# Shaping a nanobody against nucleoid-associated protein E7401_02585

The starting design is a 117-residue nanobody modelled against nucleoid-associated protein E7401_02585 from the Terrabacteria group.

Target sequence: MAKGGFPKGMGNMGGMGGNMNQMLKQAKKMQEQMLKMQEEMEEKVYEASSGGGAVSVKISGKRELQEIIIKPEVVDPDDVEMLQDLIMAAVNEGMRKADASSADEMSKLTGGLNIPGLF

Starting nanobody: QVQLQESGGGLVQPGGSLRLSCAASGSISSIGTMGWYRQAPGKQRELVAAISRSGRTIYADSVKGRFTISRDNAKNTVYLQMNSLKPEDTAVYYCTALVRADYRLYWGQGTQVTVSS

Co-folded model of the target and the binder:
């Protein structure tokens, strides 16, 4: 009656090795999820405007300005102050939207684990 | 960090006039462009007018020639003179200020303007 359990001596490390392999698989899965999330977020485009649409922008998830549209009515070579205000406001709003989206997606990935130092 | 207080709203007949005022307080040294937005029931907020510290103005097409924005930098106060009012001008009017420390638009609580017979 050979109800053979795990062979003595050769298999006594199998449980310990299984835990280490499981931990390595979880670490690799987390890395893959982070890379996928980063790629998805880099492809996102965020739109913002200021002055009722007098200046509008598109900001990528890489924080690159991809488009700026300026209505002529805010362009005055003798007084650039309003144009500067509106450009800065639109671009910074686009940046804030990208940051908020990144933080939200990272929160979903880490879902209550609270991994200090990860970000 | 900037507080905006509107006044001057109310009920007026078509063709009438109103003057809105908005005073800024708090961290006012960083205020740039100021303006007015409005929101009618069931519609999105829309720009009405904006004015830079140097006095450059922009207006929505729907109010050009009827509304005049002005500002008193010493009082950090912006005004909206609304003439030839129409029922379509009925909305909550919000004072705004662009604060250059963060380039965010700050909003007042709004004042109701109602144009009705």
């Amino acid at each position: 009656m050979a109800k053979g359990g795990f062979p003595k001596g050769m298999g006594n490390m199998g449980g310990m090795g299984g835990n280490m392999n499981q931990m390595l698989k979880q670490a690799k899965k987390m890395q893959e999820q982070m890379l996928k999330m980063q790629e998805e977020m880099e492809e996102k485009v965020y739109e913002a405007s200021s002055g009722g649409g007098a200046v509008s922008v598109k900001i990528s998830g890489k924080r690159e300005l991809q488009e700026i549209i300026i209505k002529p009515e805010v362009v005055d070579p003798d007084d650039v102050e309003m144009l500067q205000d509106l450009i800065m406001a639109a671009v910074n709003e686009g940046m804030r939207k990208a940051d908020a989206s990144s933080a939200d997606e990272m929160s979903k990935l880490t879902g209550g684990l609270n991994i200090p130092g990860l970000f | 960090q900037v507080q905006l207080q509107e006044s001057g709203g109310g009920l007026v007949q078509p063709g009438g006039s109103l003057r809105l005022s908005c005073a800024a307080s708090g961290s006012i040294s960083s205020i740039g462009t100021m303006g007015w937005y409005r929101q009618a029931p069931g519609k999105q907020r829309e720009l009405v007018a904006a004015i830079s510290r140097s006095g450059r103005t922009i207006y929505a097409d729907s109010v050009k020639g009827r509304f005049t924005i002005s500002r008193d930098n010493a009082k950090n106060t912006v005004y909206l003179q609304m003439n030839s009012l129409k029922p379509e001008d009925t909305a909550v009017y919000y004072c705004t200020a662009l604060v250059r420390a963060d380039y965010r638009l700050y909003w007042g609580q709004g004042t109701q303007v109602t144009v009705s017979s």

Every structure and outcome here is computed, with nothing measured. Numbering runs sequentially along each chain, without an antibody scheme.

The nanobody sits on a largely helical, acidic surface. Its CDR2 loop meets the target's Asp76, Asp79, Glu81 and Met82, while CDR1 touches target Asp85. CDR3 forms salt bridges with target Glu81 and Asp85 and reaches along the helix to Arg96.

Each round makes one or more swaps in the template, meaning the best design so far.

## Round 1: R56S

Does R56S make a stronger binder, a weaker one, or no change?

Result: A stronger binder is predicted. In CDR2, Arg56 forms a salt bridge with target Asp76 and a hydrogen bond to the Glu73 backbone. Serine gives these up but hydrogen-bonds to Asp76 and Asp79, suggesting that a short hydroxyl side chain fits this acidic loop better. R56S joins the template.

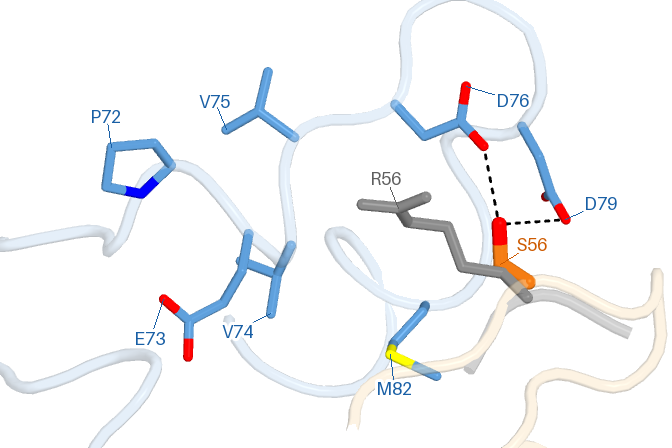
R56S near target Glu73, Asp76 and Asp79, with the old side chain gray, the new one orange and target residues blue. Only one of the repeated predictions is pictured each time, with dashes for its possible hydrogen bonds; some don't hold up in repeat predictions, and the text doesn't count them.

## Round 2: Y103W

Is Y103W bad news for binding?

Result: No, the prediction is good news. Tyr103 in CDR3 lies against target Asp85, Met88 and Ala89. Tryptophan trades Ala89 for Asn92 and adds a hydrogen bond from its backbone to Arg96, so the larger ring probably covers more of the helix. The swap is kept, although binder Ser56 loses a backbone bond to target Asp79.

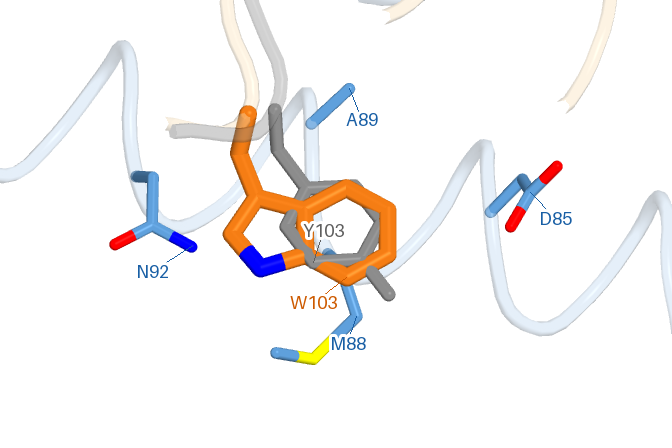
Y103W beside target Asp85, Met88, Ala89 and Asn92.

## Round 3: A50M

Is the A50M variant a weaker or stronger partner?

Result: Apparently neither, in the model. Ala50 in CDR2 only grazes target Met82, whereas methionine nestles against Gly51, Met82 and Leu86. Binder Leu47 and Ser52 lose some packing, which may cancel the gain. The template stands.

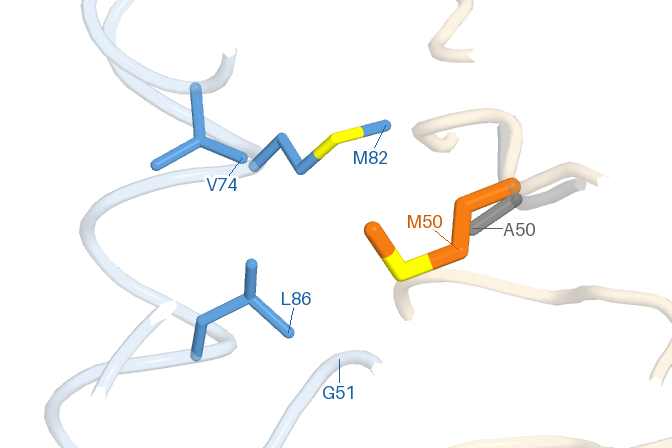
A50M among target Gly51, Met82 and Leu86.

## Round 4: S54R

Would you expect S54R to destabilise the complex?

Result: No, predicted stability stays about the same. Ser54 in CDR2 hydrogen-bonds to target Asp79 and Glu81. Arginine rests against both and keeps the backbone bond to Glu81, but forms no salt bridge. Neighbouring binder serines gain hydrogen bonds, perhaps compensating. The swap is left out.

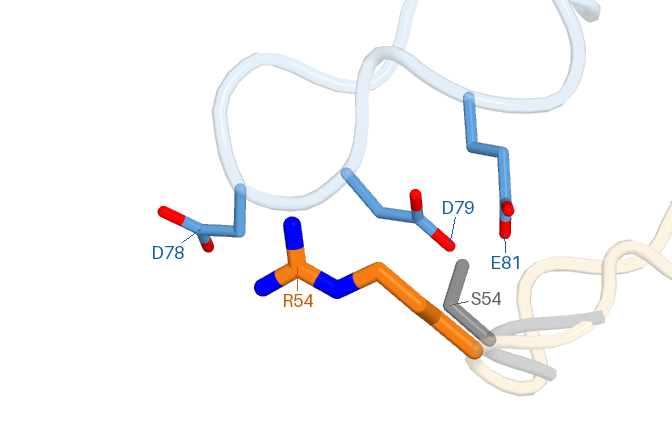
S54R near target Asp78, Asp79 and Glu81.

## Round 5: W103E

Where does W103E belong: stronger, weaker or unchanged?

Result: Much weaker, by prediction. Trp103 covers target Asp85, Met88 and Asn92, and with glutamate the model finds no reliable placement for the nanobody. Losing the ring and bringing a negative charge near Asp85 probably both hurt. Tryptophan stays.

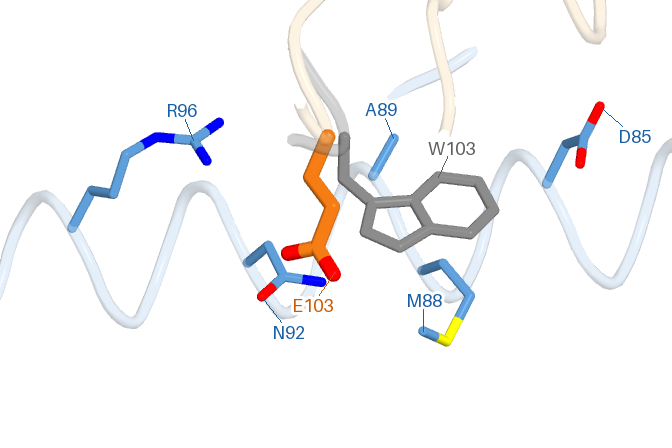
W103E laid onto the earlier design's pose, near target Asp85, Met88 and Asn92.

## Round 6: S52L

Does S52L spell bad news for binding?

Result: Yes, predicted binding falls sharply. Ser52 in CDR2 tucks against target Glu81 and Met82, while the leucine variant has no convincing docked arrangement. The space is probably too tight for a bulky, branched side chain. Serine stays.

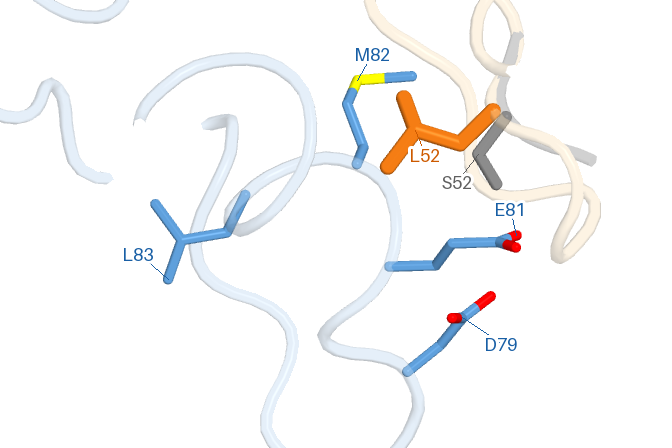
S52L laid onto the earlier design's pose, near target Asp79, Glu81 and Met82.

## Round 7: S52A

Does S52A give the target a weaker or stronger partner?

Result: Neither, the model suggests. Alanine preserves serine's packing against target Glu81 and Met82, though binder Arg53 loses its backbone bond to Glu81. Small size seems to matter more here than the hydroxyl. The template is unchanged.

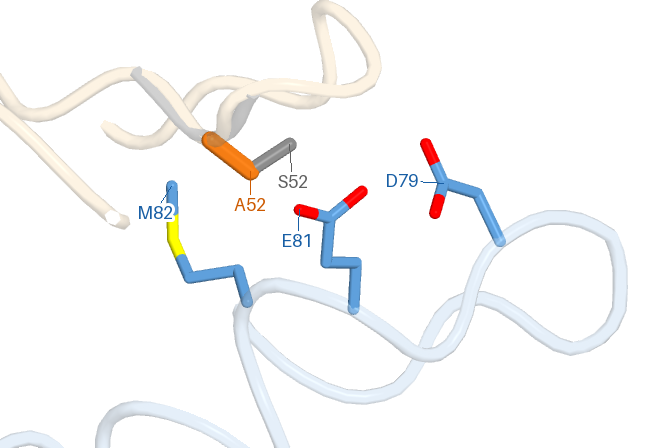
S52A beside target Asp79, Glu81 and Met82.

## Round 8: R53N

Should R53N be expected to destabilise the complex?

Result: No, computed stability hardly moves. Arg53 in CDR2 bonds to target Glu81 through its backbone. Asparagine keeps that bond and adds some packing, so the positive charge appears dispensable. The swap is not carried forward.

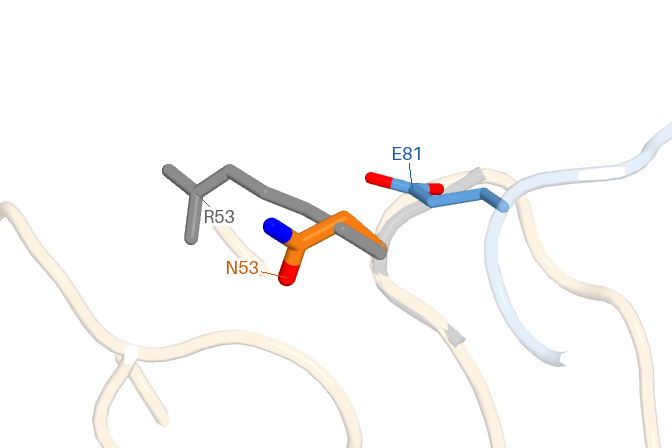
R53N beside target Glu81.

## Round 9: S52F/L98W/D102Q

Is S52F/L98W/D102Q stronger, weaker or no different?

Result: Far weaker binding is predicted, with no dependable pose. In the template, Ser52 touches target Glu81 and Met82. In CDR3, Leu98 lies on target Asp85 and Ala89, and the Asp102 backbone bonds to Arg96. Crowding by phenylalanine would fit round 6, but the swaps cannot be separated. None is kept.

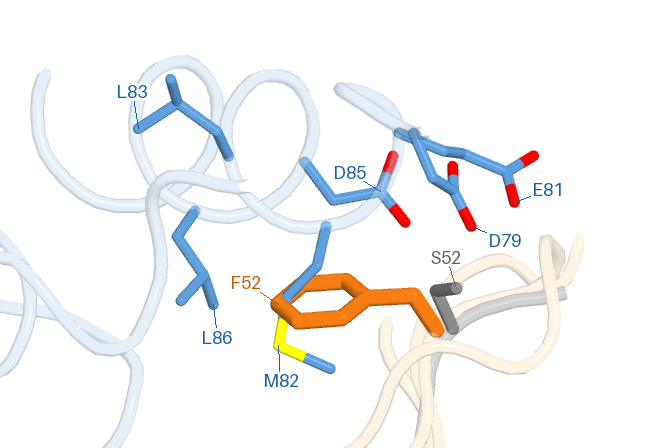
S52F laid onto the earlier design's pose, near target Glu81, Met82 and Asp85.

## Round 10: W103F

Is W103F bad news for the interaction?

Result: Yes, the predicted loss is large. Phenylalanine still touches target Asp85 and Met88, but tryptophan's contact with Asn92 and backbone bond to Arg96 disappear. An aromatic ring alone seems insufficient. The earlier tyrosine lacks those contacts too, so they may not explain the whole drop. Trp103 remains.

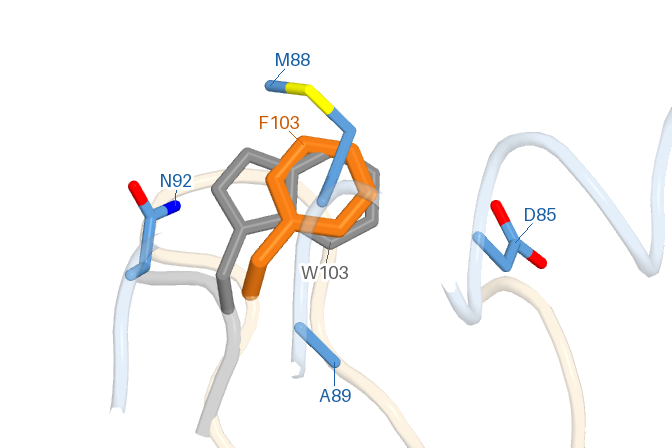
W103F against target Asp85, Met88, Ala89 and Asn92.

## Round 11: G55A/R100W/R104I

Is G55A/R100W/R104I a weaker or stronger partner?

Result: Much weaker, it appears, and the model cannot settle on a pose. Gly55 in CDR2 only brushes target Asp79. In CDR3, Arg100 forms salt bridges with target Glu81 and Asp85, and Arg104 sits against the similarly charged Arg96. Losing the salt bridges is a plausible cause, though no swap is tested alone. The template stands.

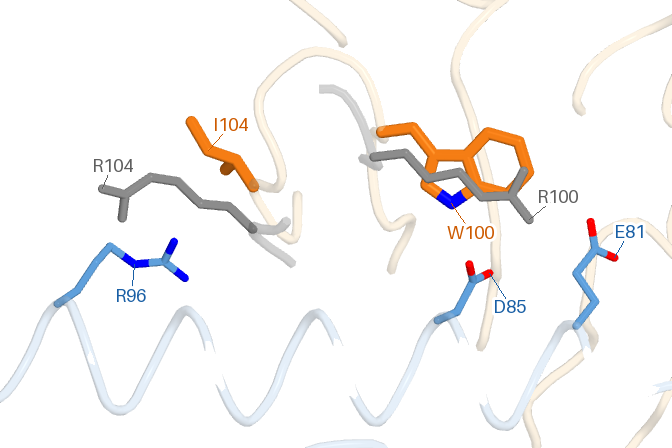
R100W and R104I laid onto the earlier design's pose, near target Glu81, Asp85 and Arg96.

## Round 12: T33I/A50M/S54R

Would you expect T33I/A50M/S54R to destabilise the complex?

Result: No, the complex is predicted to be stabilised. In CDR1, Ile33 gives up threonine's side-chain hydrogen bond to target Asp85, keeps the backbone bond, and reaches Met82 and Leu86. Met50 adds packing on target Gly51 and Leu86, while Arg54 rests on Asp79 without serine's hydrogen bonds.

Better coverage of the hydrophobic patch may explain the gain. A50M and S54R each change little alone, but T33I is never isolated, so credit belongs to the combination. All three join the template.

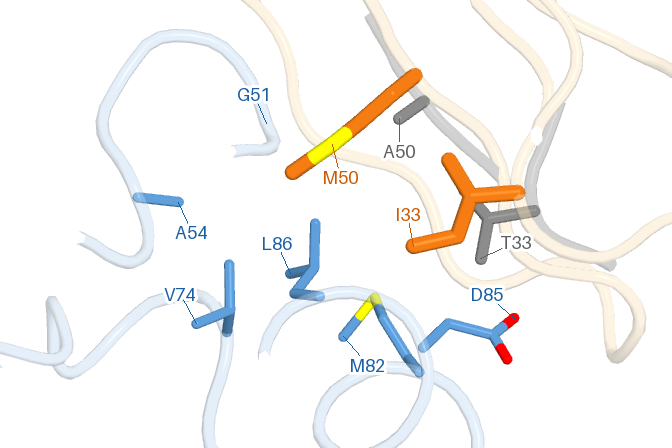
T33I and A50M around target Gly51, Met82, Asp85 and Leu86.

## Round 13: I58K

How would you sort I58K: stronger, weaker or unchanged?

Result: Essentially unchanged, by prediction. Ile58 in CDR2 touches target Glu73 and Val74. Lysine keeps only the Glu73 contact and forms no salt bridge, so a nearby opposite charge brings no evident reward. Isoleucine stays.

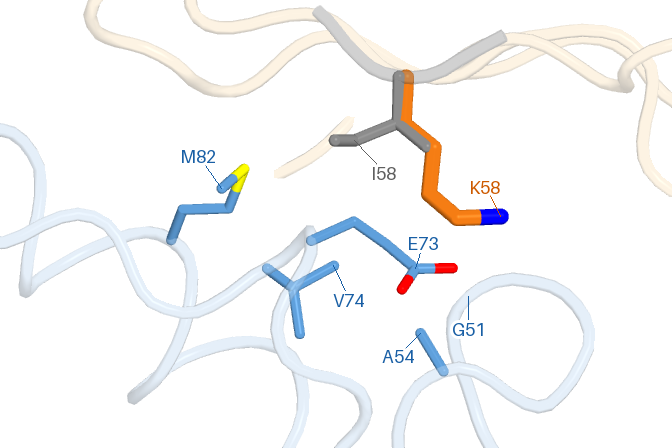
I58K near target Glu73 and Val74.

## Round 14: G32E

Is G32E bad news for binding?

Result: Yes, weaker binding is expected. Gly32 in CDR1 scarcely meets target Asp85, whereas glutamate presses a negative charge against it. Repulsion probably unsettles the area, as binder Ile33 loses its backbone bond to Asp85 and its packing on Met82. Glycine stays.

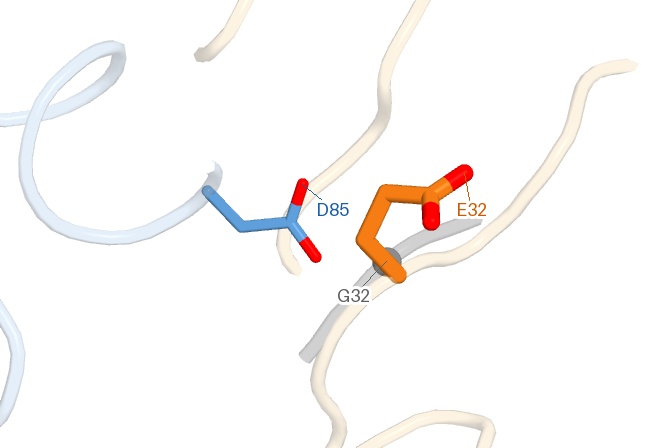
G32E beside target Asp85.

## Round 15: M50A/S52G/W103Y

Does M50A/S52G/W103Y make a weaker or stronger partner?

Result: Weaker, according to the model. Ala50 loses methionine's hold on target Gly51 and Leu86. The binder's new Gly52 lacks serine's hydrogen bond to target Asp79 and only skims Met82. Tyr103 gives up target Asn92 and Arg96. Reversing round 2 probably contributes, but each swap's share is unknown. None is adopted.

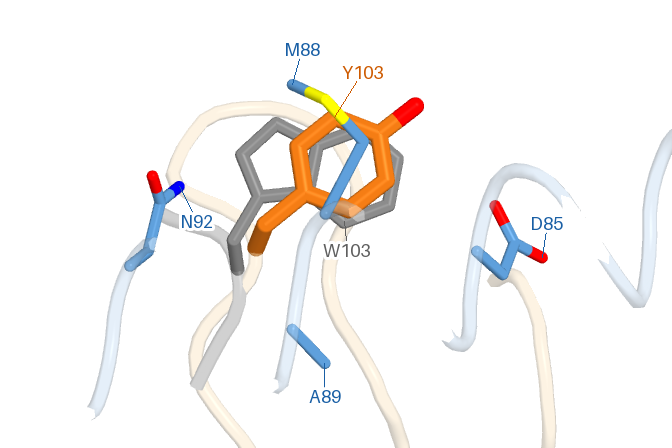
W103Y against target Asp85, Met88, Ala89 and Asn92.

## Round 16: I33Y

Would I33Y be expected to destabilise the complex?

Result: No, modelled stability is about level. Tyrosine keeps isoleucine's packing on target Asp85 and Leu86, but loses Met82 and the backbone bond to Asp85. Binder Met50 picks up the Met82 contact, perhaps making up the difference. The template keeps Ile33.

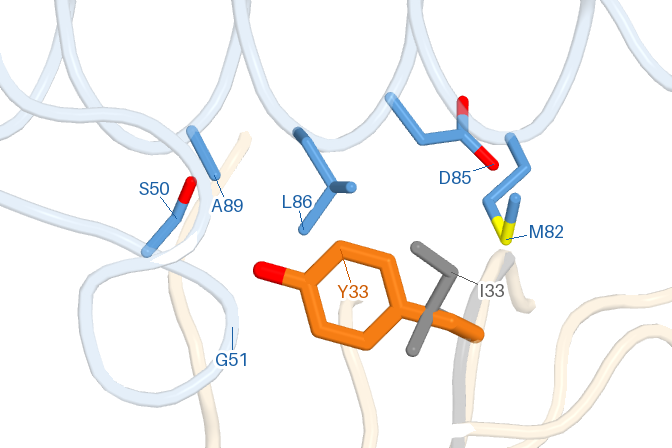
I33Y near target Met82, Asp85 and Leu86.

## Round 17: S56Y/D102S/R104Y

Is S56Y/D102S/R104Y a stronger binder, a weaker one, or no different?

Result: A weaker binder is predicted. Tyr56 shifts serine's hydrogen bond from target Asp79 to Asp76. Ser102 preserves the backbone bond to target Arg96, and Tyr104 lies against Arg96 without arginine's like charge. Binder Leu47, Arg54 and Ile58 lose some packing, but the contacts do not clearly explain the decline. The template stands.

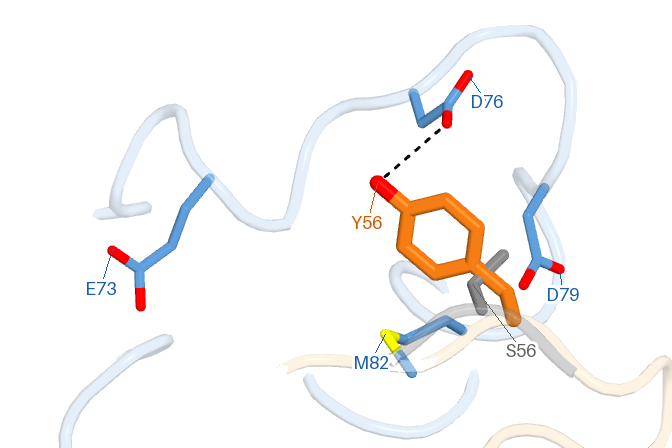
S56Y near target Glu73, Asp76, Asp79 and Met82.

## What does this target want from a binder?

The best design comes from round 12 and carries T33I/A50M/S54R/R56S/Y103W. It is predicted to bind far better than the start, with a confidently modelled interface.

Final nanobody: QVQLQESGGGLVQPGGSLRLSCAASGSISSIGIMGWYRQAPGKQRELVAMISRRGSTIYADSVKGRFTISRDNAKNTVYLQMNSLKPEDTAVYYCTALVRADWRLYWGQGTQVTVSS

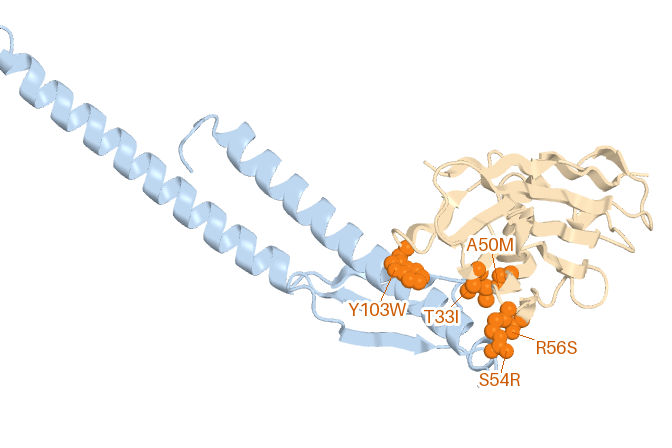
The final complex, with the target pale blue, the binder pale orange and side chains that differ from the start as orange spheres.

The predictions favor tryptophan at binder position 103, spanning target Asp85, Met88 and Asn92. They also favor hydrophobic coverage of target Met82 and Leu86, supplied by Ile33 and Met50, with tyrosine tolerated at 33. Near target Asp79 they favor small side chains: serine at binder position 56, and serine or alanine at 52.

Binder Arg100, paired with target Glu81 and Asp85, and Leu98, on the same helix, look worth preserving, although neither is changed alone. Binder positions 53, 54 and 58 tolerate the swaps tried.

The predictions argue against bulk at binder position 52, smaller side chains at 103, and negative charge near target Asp85. Although the surface is acidic, adding positive charge alone at 54 or 58 brings no predicted gain.